The target was the bacterial N-acetyltransferase GCN5.

Target sequence: MAVRLATINDSTEILKVYKQYIDTAITFEYELPNKEEFKERVKGIITLYPYLVYEEEGKIIAYAYANRYKERAAYQWGAELSIYIDANYTSKGIGKILCLKLIELLKIQGVRTIYGCVTLPNDKSEKLQISLGFKKIGIYHNAGYKCGKWRDVAWFEKSIAIYDENPKEFVPITKIPEYKILKILELDHFNN

Starting minibinder sequence: MKFTPKEVAEIDAPLDILTMANKRQFADILDNDAYSDEDKEDAGKVFAVIRDGIKEIPVLIRQ

Predicted starting complex, target first:
Amino acid sequence: MAVRLATINDSTEILKVYKQYIDTAITFEYELPNKEEFKERVKGIITLYPYLVYEEEGKIIAYAYANRYKERAAYQWGAELSIYIDANYTSKGIGKILCLKLIELLKIQGVRTIYGCVTLPNDKSEKLQISLGFKKIGIYHNAGYKCGKWRDVAWFEKSIAIYDENPKEFVPITKIPEYKILKILELDHFNN
Amino acid sequence: MKFTPKEVAEIDAPLDILTMANKRQFADILDNDAYSDEDKEDAGKVFAVIRDGIKEIPVLIRQ
Repeated sequence: MAVRLATINDSTEILKVYKQYIDTAITFEYELPNKEEFKERVKGIITLYPYLVYEEEGKIIAYAYANRYKERAAYQWGAELSIYIDANYTSKGIGKILCLKLIELLKIQGVRTIYGCVTLPNDKSEKLQISLGFKKIGIYHNAGYKCGKWRDVAWFEKSIAIYDENPKEFVPITKIPEYKILKILELDHFNN
Repeated sequence: MKFTPKEVAEIDAPLDILTMANKRQFADILDNDAYSDEDKEDAGKVFAVIRDGIKEIPVLIRQ
């Protein structure tokens, strides 16, 4: 019942959630990364972007993170979101909670546009994206092969801030004052 | 040390109130523009210490 930033020490517990999806088309990865490979993946994100875990009774049951949309500097004000929820805890509003908290952190970092992608068919995920204010921008047809089929991928975008003429540079998550992070993660529902 | 079930219940009961008081005090500091960014960072550290102490209490009393 608590949302916090992940550390590299969470990687094994996060991997247990990801493992549930490795045999589905929800991820295009074929083989589960080993513990060390997955730890390095988490490490590569948490220095720049928010990586959140949702805990219940000391167990990680969901996680969500943002990552660089594209490498070149002109793209620094965009981010792609990824959300994974333990299969036994879906449809409880956890994905929305994690997404809203990611958005507030990304606003402080200077992100203007966020993206998400959904492997089709997935009516629930598409409805969730639309309920969060994302707009469908297109479909990559036959984007990847998994589970015996060529899979389409729908892309979604959402503007989360204005597009001013002289944008300040993106601020890494490690340079945001901790009290601002704690406010978003611990106090948002209290301050309504 | 071994607490009885009644003692455990009595120690557990105020923990939600303490959690909310901790959050309220932190929120009040953050909403007051008279505090500097450094003051708010210090308030965040205090909030985290109290939060973590409250989390430990249920573990300690059930040993």

All structures were computed, and every effect on binding described here is a prediction drawn from them, not a measurement.

The first candidate combined Phe26Tyr in the binder's first helix with Asp37Phe in its second. Phe26 had packed against target Tyr179, Leu182 and Leu187, and Asp37 had hydrogen-bonded to Tyr179. The modelled interaction became much weaker, and the starting design remained the parent. No reliable binding pose emerged. Either a hydroxyl in a largely nonpolar site or the loss of the aspartate's hydrogen bond could have been responsible.

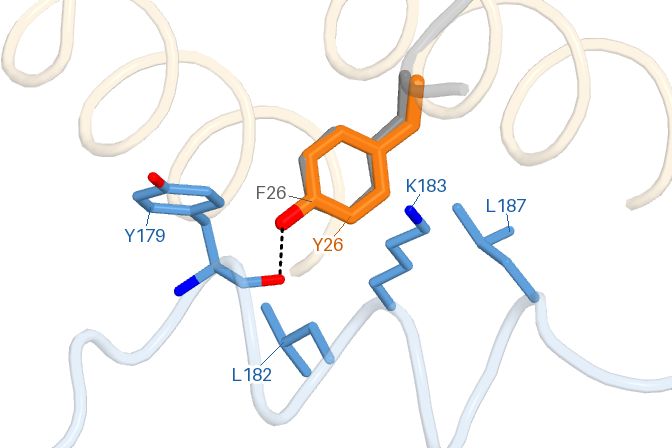
Phe26Tyr near target Tyr179, Leu182, Lys183 and Leu187, with the old side chain gray, the new one orange and target residues blue. The close-ups each come from a single predicted structure, whose polar contacts are dashed; the text follows the consensus of the predictions, so the two can differ.

Arg24Asn and Ala27Gly altered first-helix residues that both rested on target Phe190. This candidate came out behind in the prediction and was dropped. Asn24 made no consistent contact and Gly27 only grazed target Leu187, although binder Glu41 gained packing against target Glu178. The shorter residues probably left Phe190 less covered, and glycine may also have loosened the helix.

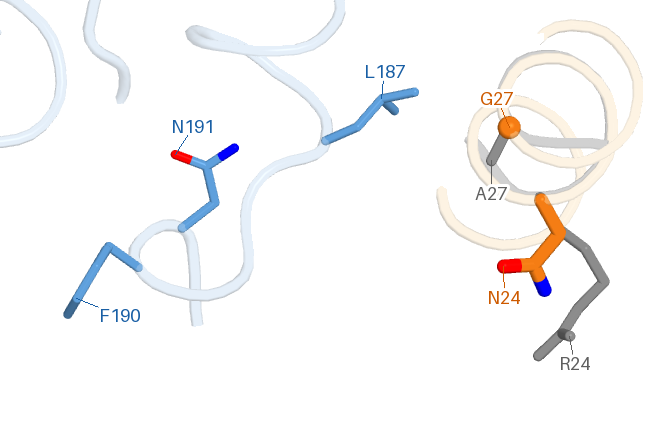
Ala27Gly and Arg24Asn with target Leu187, Phe190 and Asn191.

Asp31Gln replaced a first-helix residue that only brushed target Asn191, while Phe47Tyr replaced a second-helix ring lying against target Glu186. The modelled interaction grew stronger, and the candidate became the parent. Gln31 hydrogen-bonded to the backbone of target Phe190. Tyr47 packed on target Glu186 and Leu187 and hydrogen-bonded to Glu186, while binder Arg51 added packing to its salt bridge with the same glutamate. Both replacements supplied a hydrogen-bond donor within reach of an acceptor, which plausibly explained the gain, though their shares could not be separated.

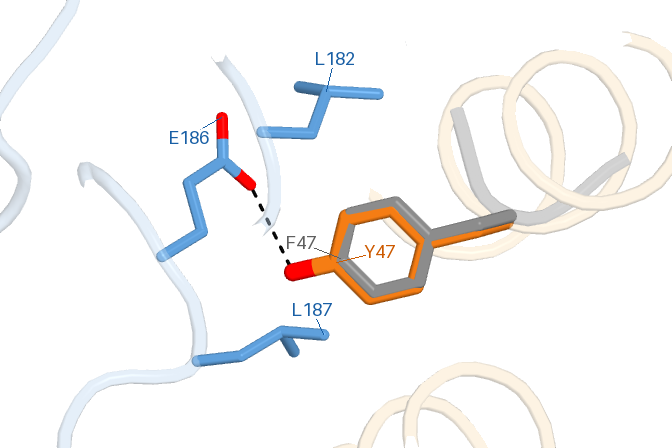
Phe47Tyr with target Leu182, Glu186 and Leu187.

Lys23Glu, Lys40Asn and Tyr47Trp were introduced together. Lys23, in the first helix, had lain across target Leu187 and Phe190, and Lys40, in the second, against Tyr179; Tyr47 had held Glu186 and Leu187. The prediction put this candidate far behind the parent, which was retained. The binder could not be placed with confidence. Glutamate and asparagine offer less nonpolar chain than lysine, and tryptophan is bulkier than tyrosine and lacks its hydroxyl, so any of these may have contributed.

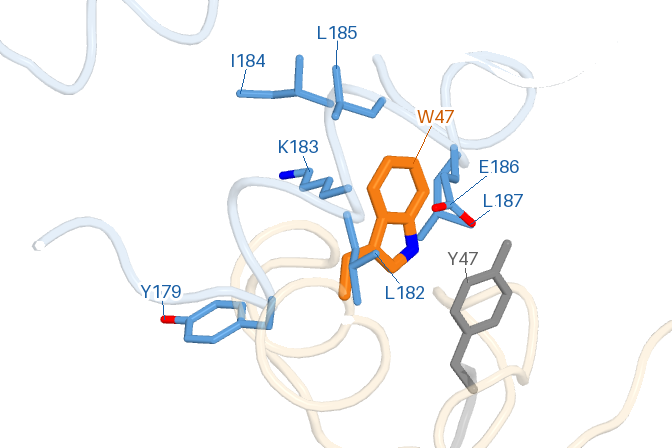
Tyr47Trp, laid onto the parent's pose, with target Tyr179, Leu182, Lys183, Glu186 and Leu187 among the residues drawn.

Phe26Leu, made alone, exchanged the ring that touched target Tyr179, Leu182 and Leu187 for a smaller aliphatic group. The result was a weaker modelled interaction, and the parent kept Phe26. Leu26 still met the target leucines but no longer reached Tyr179. Hydrophobic character alone therefore seemed insufficient, and the site appeared to suit the length and flat face of a phenyl ring.

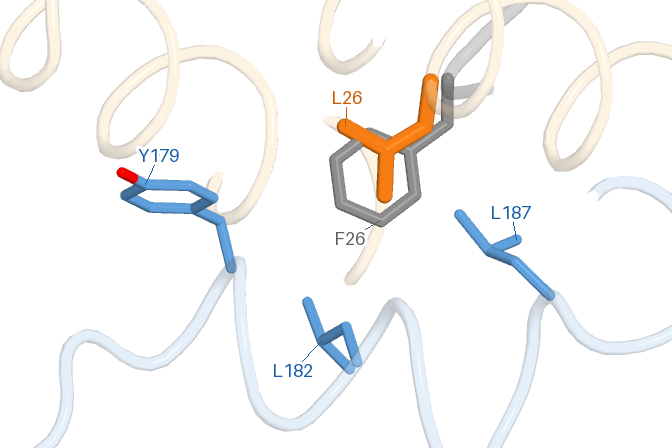
Phe26Leu with target Tyr179, Leu182 and Leu187.

Asp37Phe was then examined on its own, again replacing the hydrogen-bond partner of target Tyr179. The candidate fell far behind in the prediction and was discarded. It yielded no dependable pose. Phenylalanine is much larger than aspartate and cannot take over its hydrogen bond, which suggested a need for a small polar group here. This replacement could have accounted for the first candidate's result, leaving the effect of Phe26Tyr unknown.

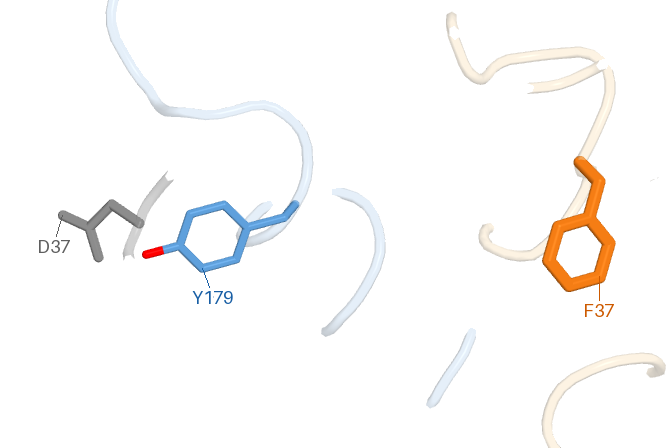
Asp37Phe, laid onto the parent's pose, beside target Tyr179.

Another candidate paired Lys23Val with Tyr47Arg. The lysine had covered target Leu187 and Phe190, and the tyrosine had packed on Glu186 and Leu187 while hydrogen-bonding to Glu186. The modelled interaction weakened sharply, so neither replacement was kept. The placement of the binder was uncertain. Arginine could in principle pair with Glu186, but it lacks tyrosine's rigid aromatic surface, and valine is short and poorly suited to helices; either drawback may have mattered.

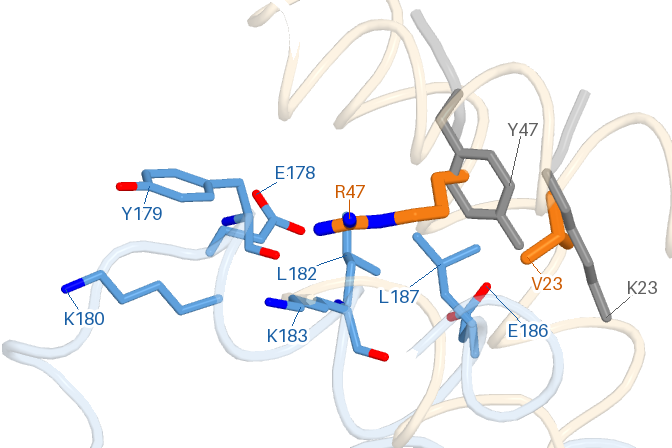
Tyr47Arg and Lys23Val, laid onto the parent's pose, with target residues including Tyr179, Leu182, Lys183, Glu186 and Leu187.

Gly44Ala added a methyl group in the second helix, where glycine had made only marginal contact with target Leu182. This candidate came out ahead in the prediction and took over as the parent. Ala44 packed against target Tyr179, and binder Glu41 gained packing on target Glu178. The methyl probably filled a small gap beside the tyrosine, and alanine's greater preference for helices may have steadied this segment.

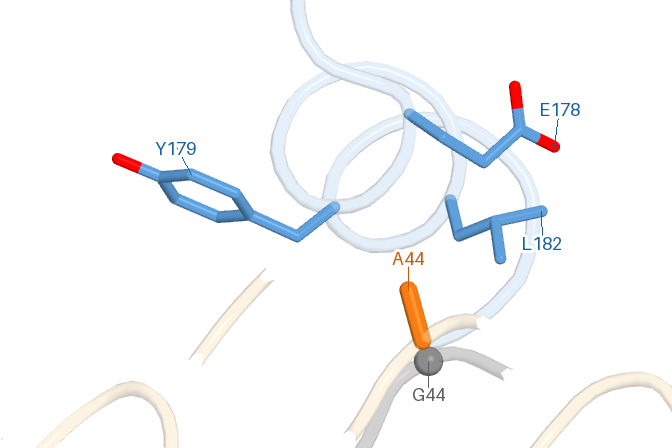
Gly44Ala with target Glu178, Tyr179 and Leu182.

Leu30Met changed a first-helix residue packed against target Tyr179 and Lys183, and the accompanying Lys55Arg changed a second-helix residue that scarcely touched target Glu55. A much weaker modelled interaction followed, and the parent stood. Met30 retained Tyr179 but lost Lys183, while Arg55 only skimmed target Ala2 and Glu186. Binder Phe26 lost its packing on Tyr179, binder Tyr47 lost its packing on Leu182, and binder Glu41 lay near the like charge of target Glu178. Unbranched methionine may have supported the surrounding packing less well than leucine, although its effect was not isolated.

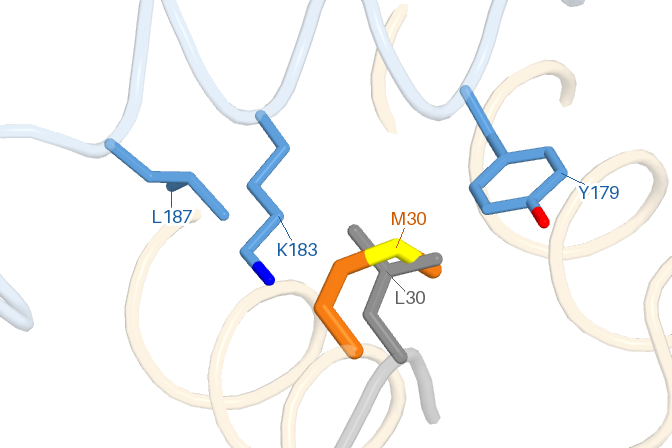
Leu30Met with target Tyr179, Lys183 and Leu187.

Lys23Trp, Asp37Leu and Ala44Ser were combined next. Lys23 had contacted target Leu187 and Phe190, Asp37 had both packed on and hydrogen-bonded to Tyr179, and Ala44 had rested on that same tyrosine. In the prediction the candidate finished far behind, and it was set aside. No trustworthy arrangement of the complex was found. Leucine, like phenylalanine before it, could not supply the hydrogen bond at position 37, but a bulky Trp23 or a polar Ser44 may also have interfered.

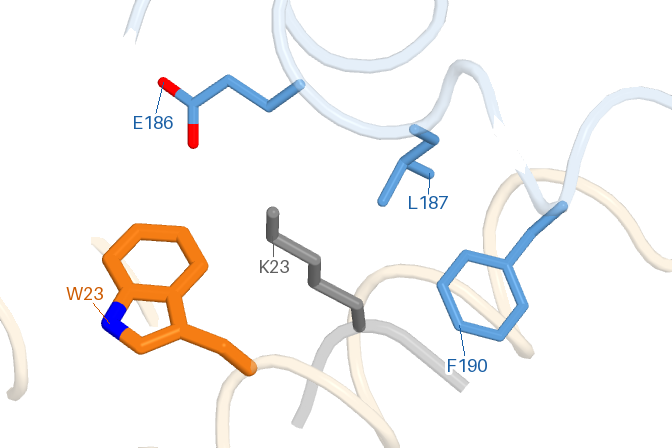
Lys23Trp, laid onto the parent's pose, with target Glu186, Leu187 and Phe190.

Lys23Asn and Lys40Phe replaced the lysine lying on target Leu187 and Phe190 and the one lying on Tyr179. The modelled interaction was greatly weakened, leaving the parent unchanged. The binder again had no well-defined pose. Lysine's long, flexible chain may have covered these nonpolar surfaces in a way that a short amide or a rigid ring could not. Both replacements also removed positive charge, and neither was tested alone.

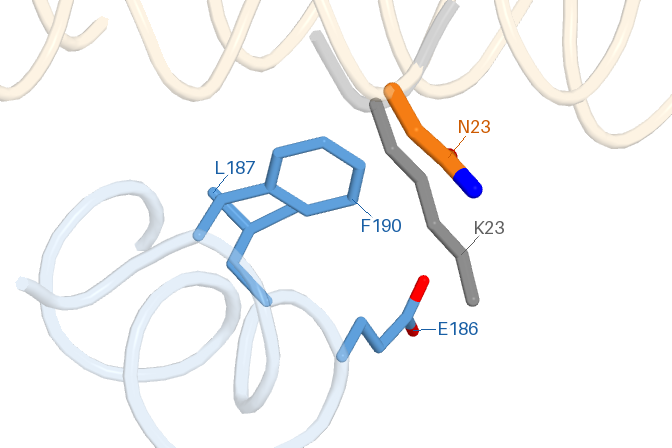
Lys23Asn, laid onto the parent's pose, with target Glu186, Leu187 and Phe190.

Ala48Val, Pro58Arg and Val59Thr altered second-helix residues that had no persistent contact with the target. The modelled interaction strengthened, and all three replacements passed into the new parent. Val48 lightly touched target Glu178 and Leu182, Arg58 and Thr59 made no lasting contact, and binder Glu41 sat close to the like-charged Glu178. These contacts did not explain the gain. Removing a proline from a helix may have helped the binder's own fold, but no replacement could be credited individually.

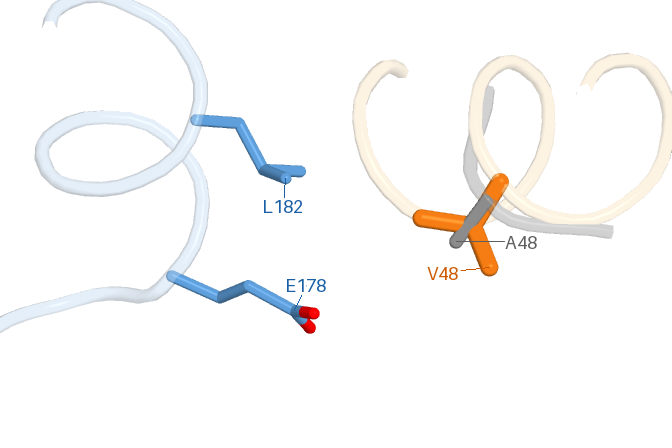
Ala48Val with target Glu178 and Leu182.

Arg24Glu, Lys40Ile and Glu41Phe formed another candidate. Arg24 had packed on target Phe190 and Lys40 on Tyr179. Glu41, despite the nearby negative charge, had packed against target Pro177, Glu178 and Tyr179 and hydrogen-bonded to the backbone of the latter two. The candidate came out far behind in the prediction and was not pursued. Ile40 still touched Tyr179, but Glu24 and Phe41 had no stable contacts, and the hydrogen bonds from binder Gln31 and Asp37 disappeared. Glu41's backbone hydrogen bonds had probably been worth more than any repulsion from Glu178 cost, though the other replacements may have shared in the loss.

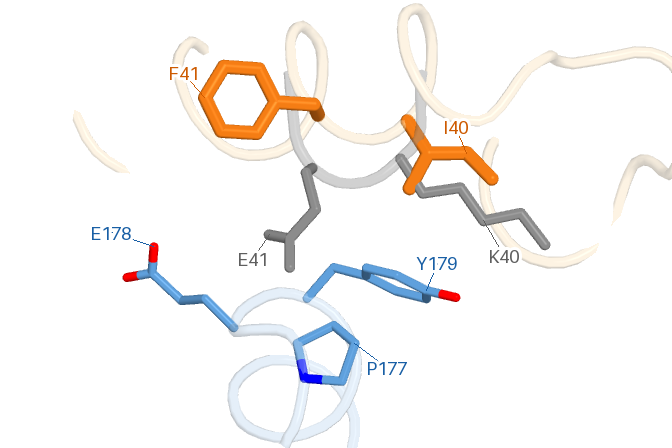
Glu41Phe and Lys40Ile with target Pro177, Glu178 and Tyr179.

Leu30His was a single replacement of the leucine set against target Tyr179 and Lys183. It made the modelled interaction much weaker, and the parent was kept. His30 preserved those contacts, but neighboring binder Gln31 lost its hydrogen bond to the backbone of target Phe190. A flat, polar ring probably fitted this site less well than leucine. Taken with the methionine candidate, this suggested that both the shape and the nonpolar character of position 30 mattered.

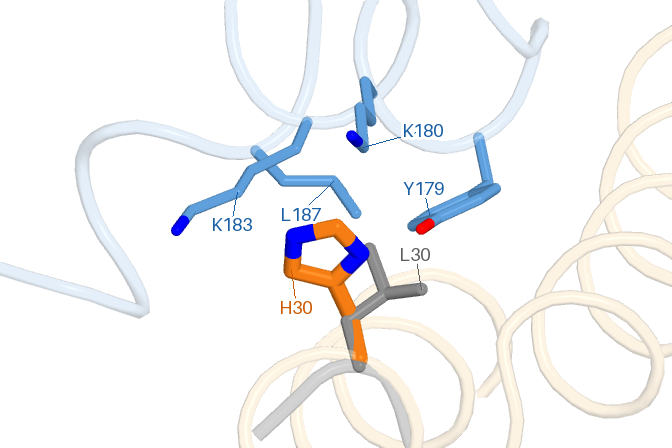
Leu30His with target Tyr179, Lys180, Lys183 and Leu187.

Arg24Thr, Phe26Arg and Tyr47Thr were made together. Arg24 had rested on target Phe190 and Phe26 on Tyr179, Leu182 and Leu187, while Tyr47 had packed on Leu182, Glu186 and Leu187 and hydrogen-bonded to Glu186. The prediction placed this candidate far behind, and it was not carried forward. No credible pose was obtained. Placing a charge among the target leucines while shortening the side chains at 24 and 47 probably removed much of the nonpolar packing.

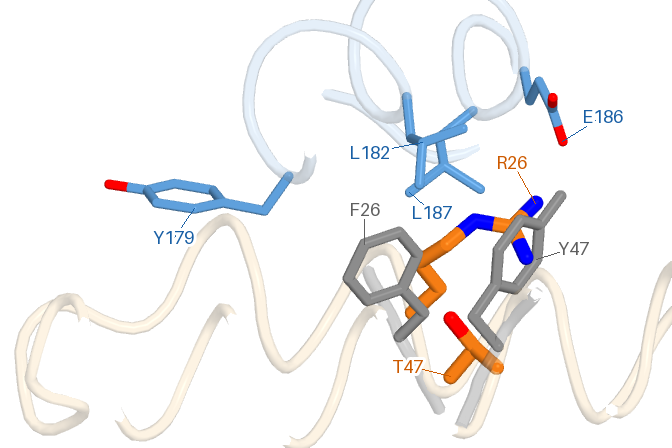
Phe26Arg and Tyr47Thr, laid onto the parent's pose, with target Tyr179, Leu182, Glu186 and Leu187.

The best design overall carried Asp31Gln, Gly44Ala, Phe47Tyr, Ala48Val, Pro58Arg and Val59Thr. It came out far ahead of the starting design in the prediction, and its interface was modelled with confidence.

Final sequence: MKFTPKEVAEIDAPLDILTMANKRQFADILQNDAYSDEDKEDAAKVYVVIRDGIKEIRTLIRQ

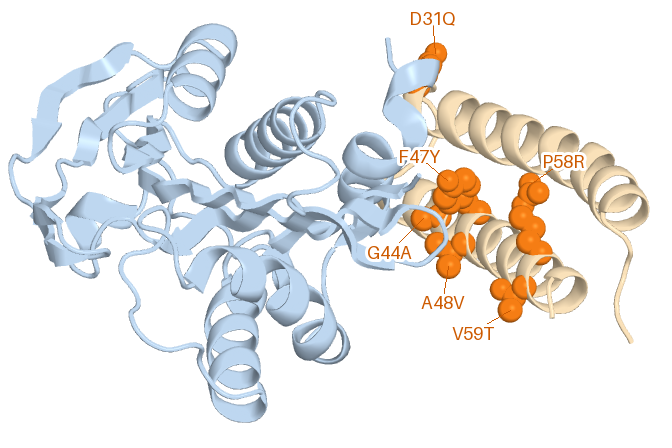
The final complex, with the target pale blue, the binder pale orange and the side chains that differ from the start shown as orange spheres.

The predictions favored a binder whose two helices covered the target's C-terminal helical stretch from Glu178 to Phe190. Around target Tyr179, Leu182 and Leu187, they favored a phenyl ring at binder position 26, a branched nonpolar leucine at 30 and a small alanine at 44. The long chains of binder Lys23, Arg24 and Lys40, along with Met20 and Ala27, covered target Leu187, Phe190 and Tyr179, although none of these positions was varied alone. The preferred polar partners were Asp37 for target Tyr179, Glu41 for the backbone of Glu178 and Tyr179, Gln31 for the backbone of Phe190, and Tyr47 and Arg51 for Glu186. The predictions argued against a smaller side chain at 26, histidine at 30 and a bulky nonpolar group at 37. With less certainty, because the replacements came in groups, they also disfavored methionine at 30, shortening the side chains over Phe190, and giving up Lys40, Glu41 or Tyr47.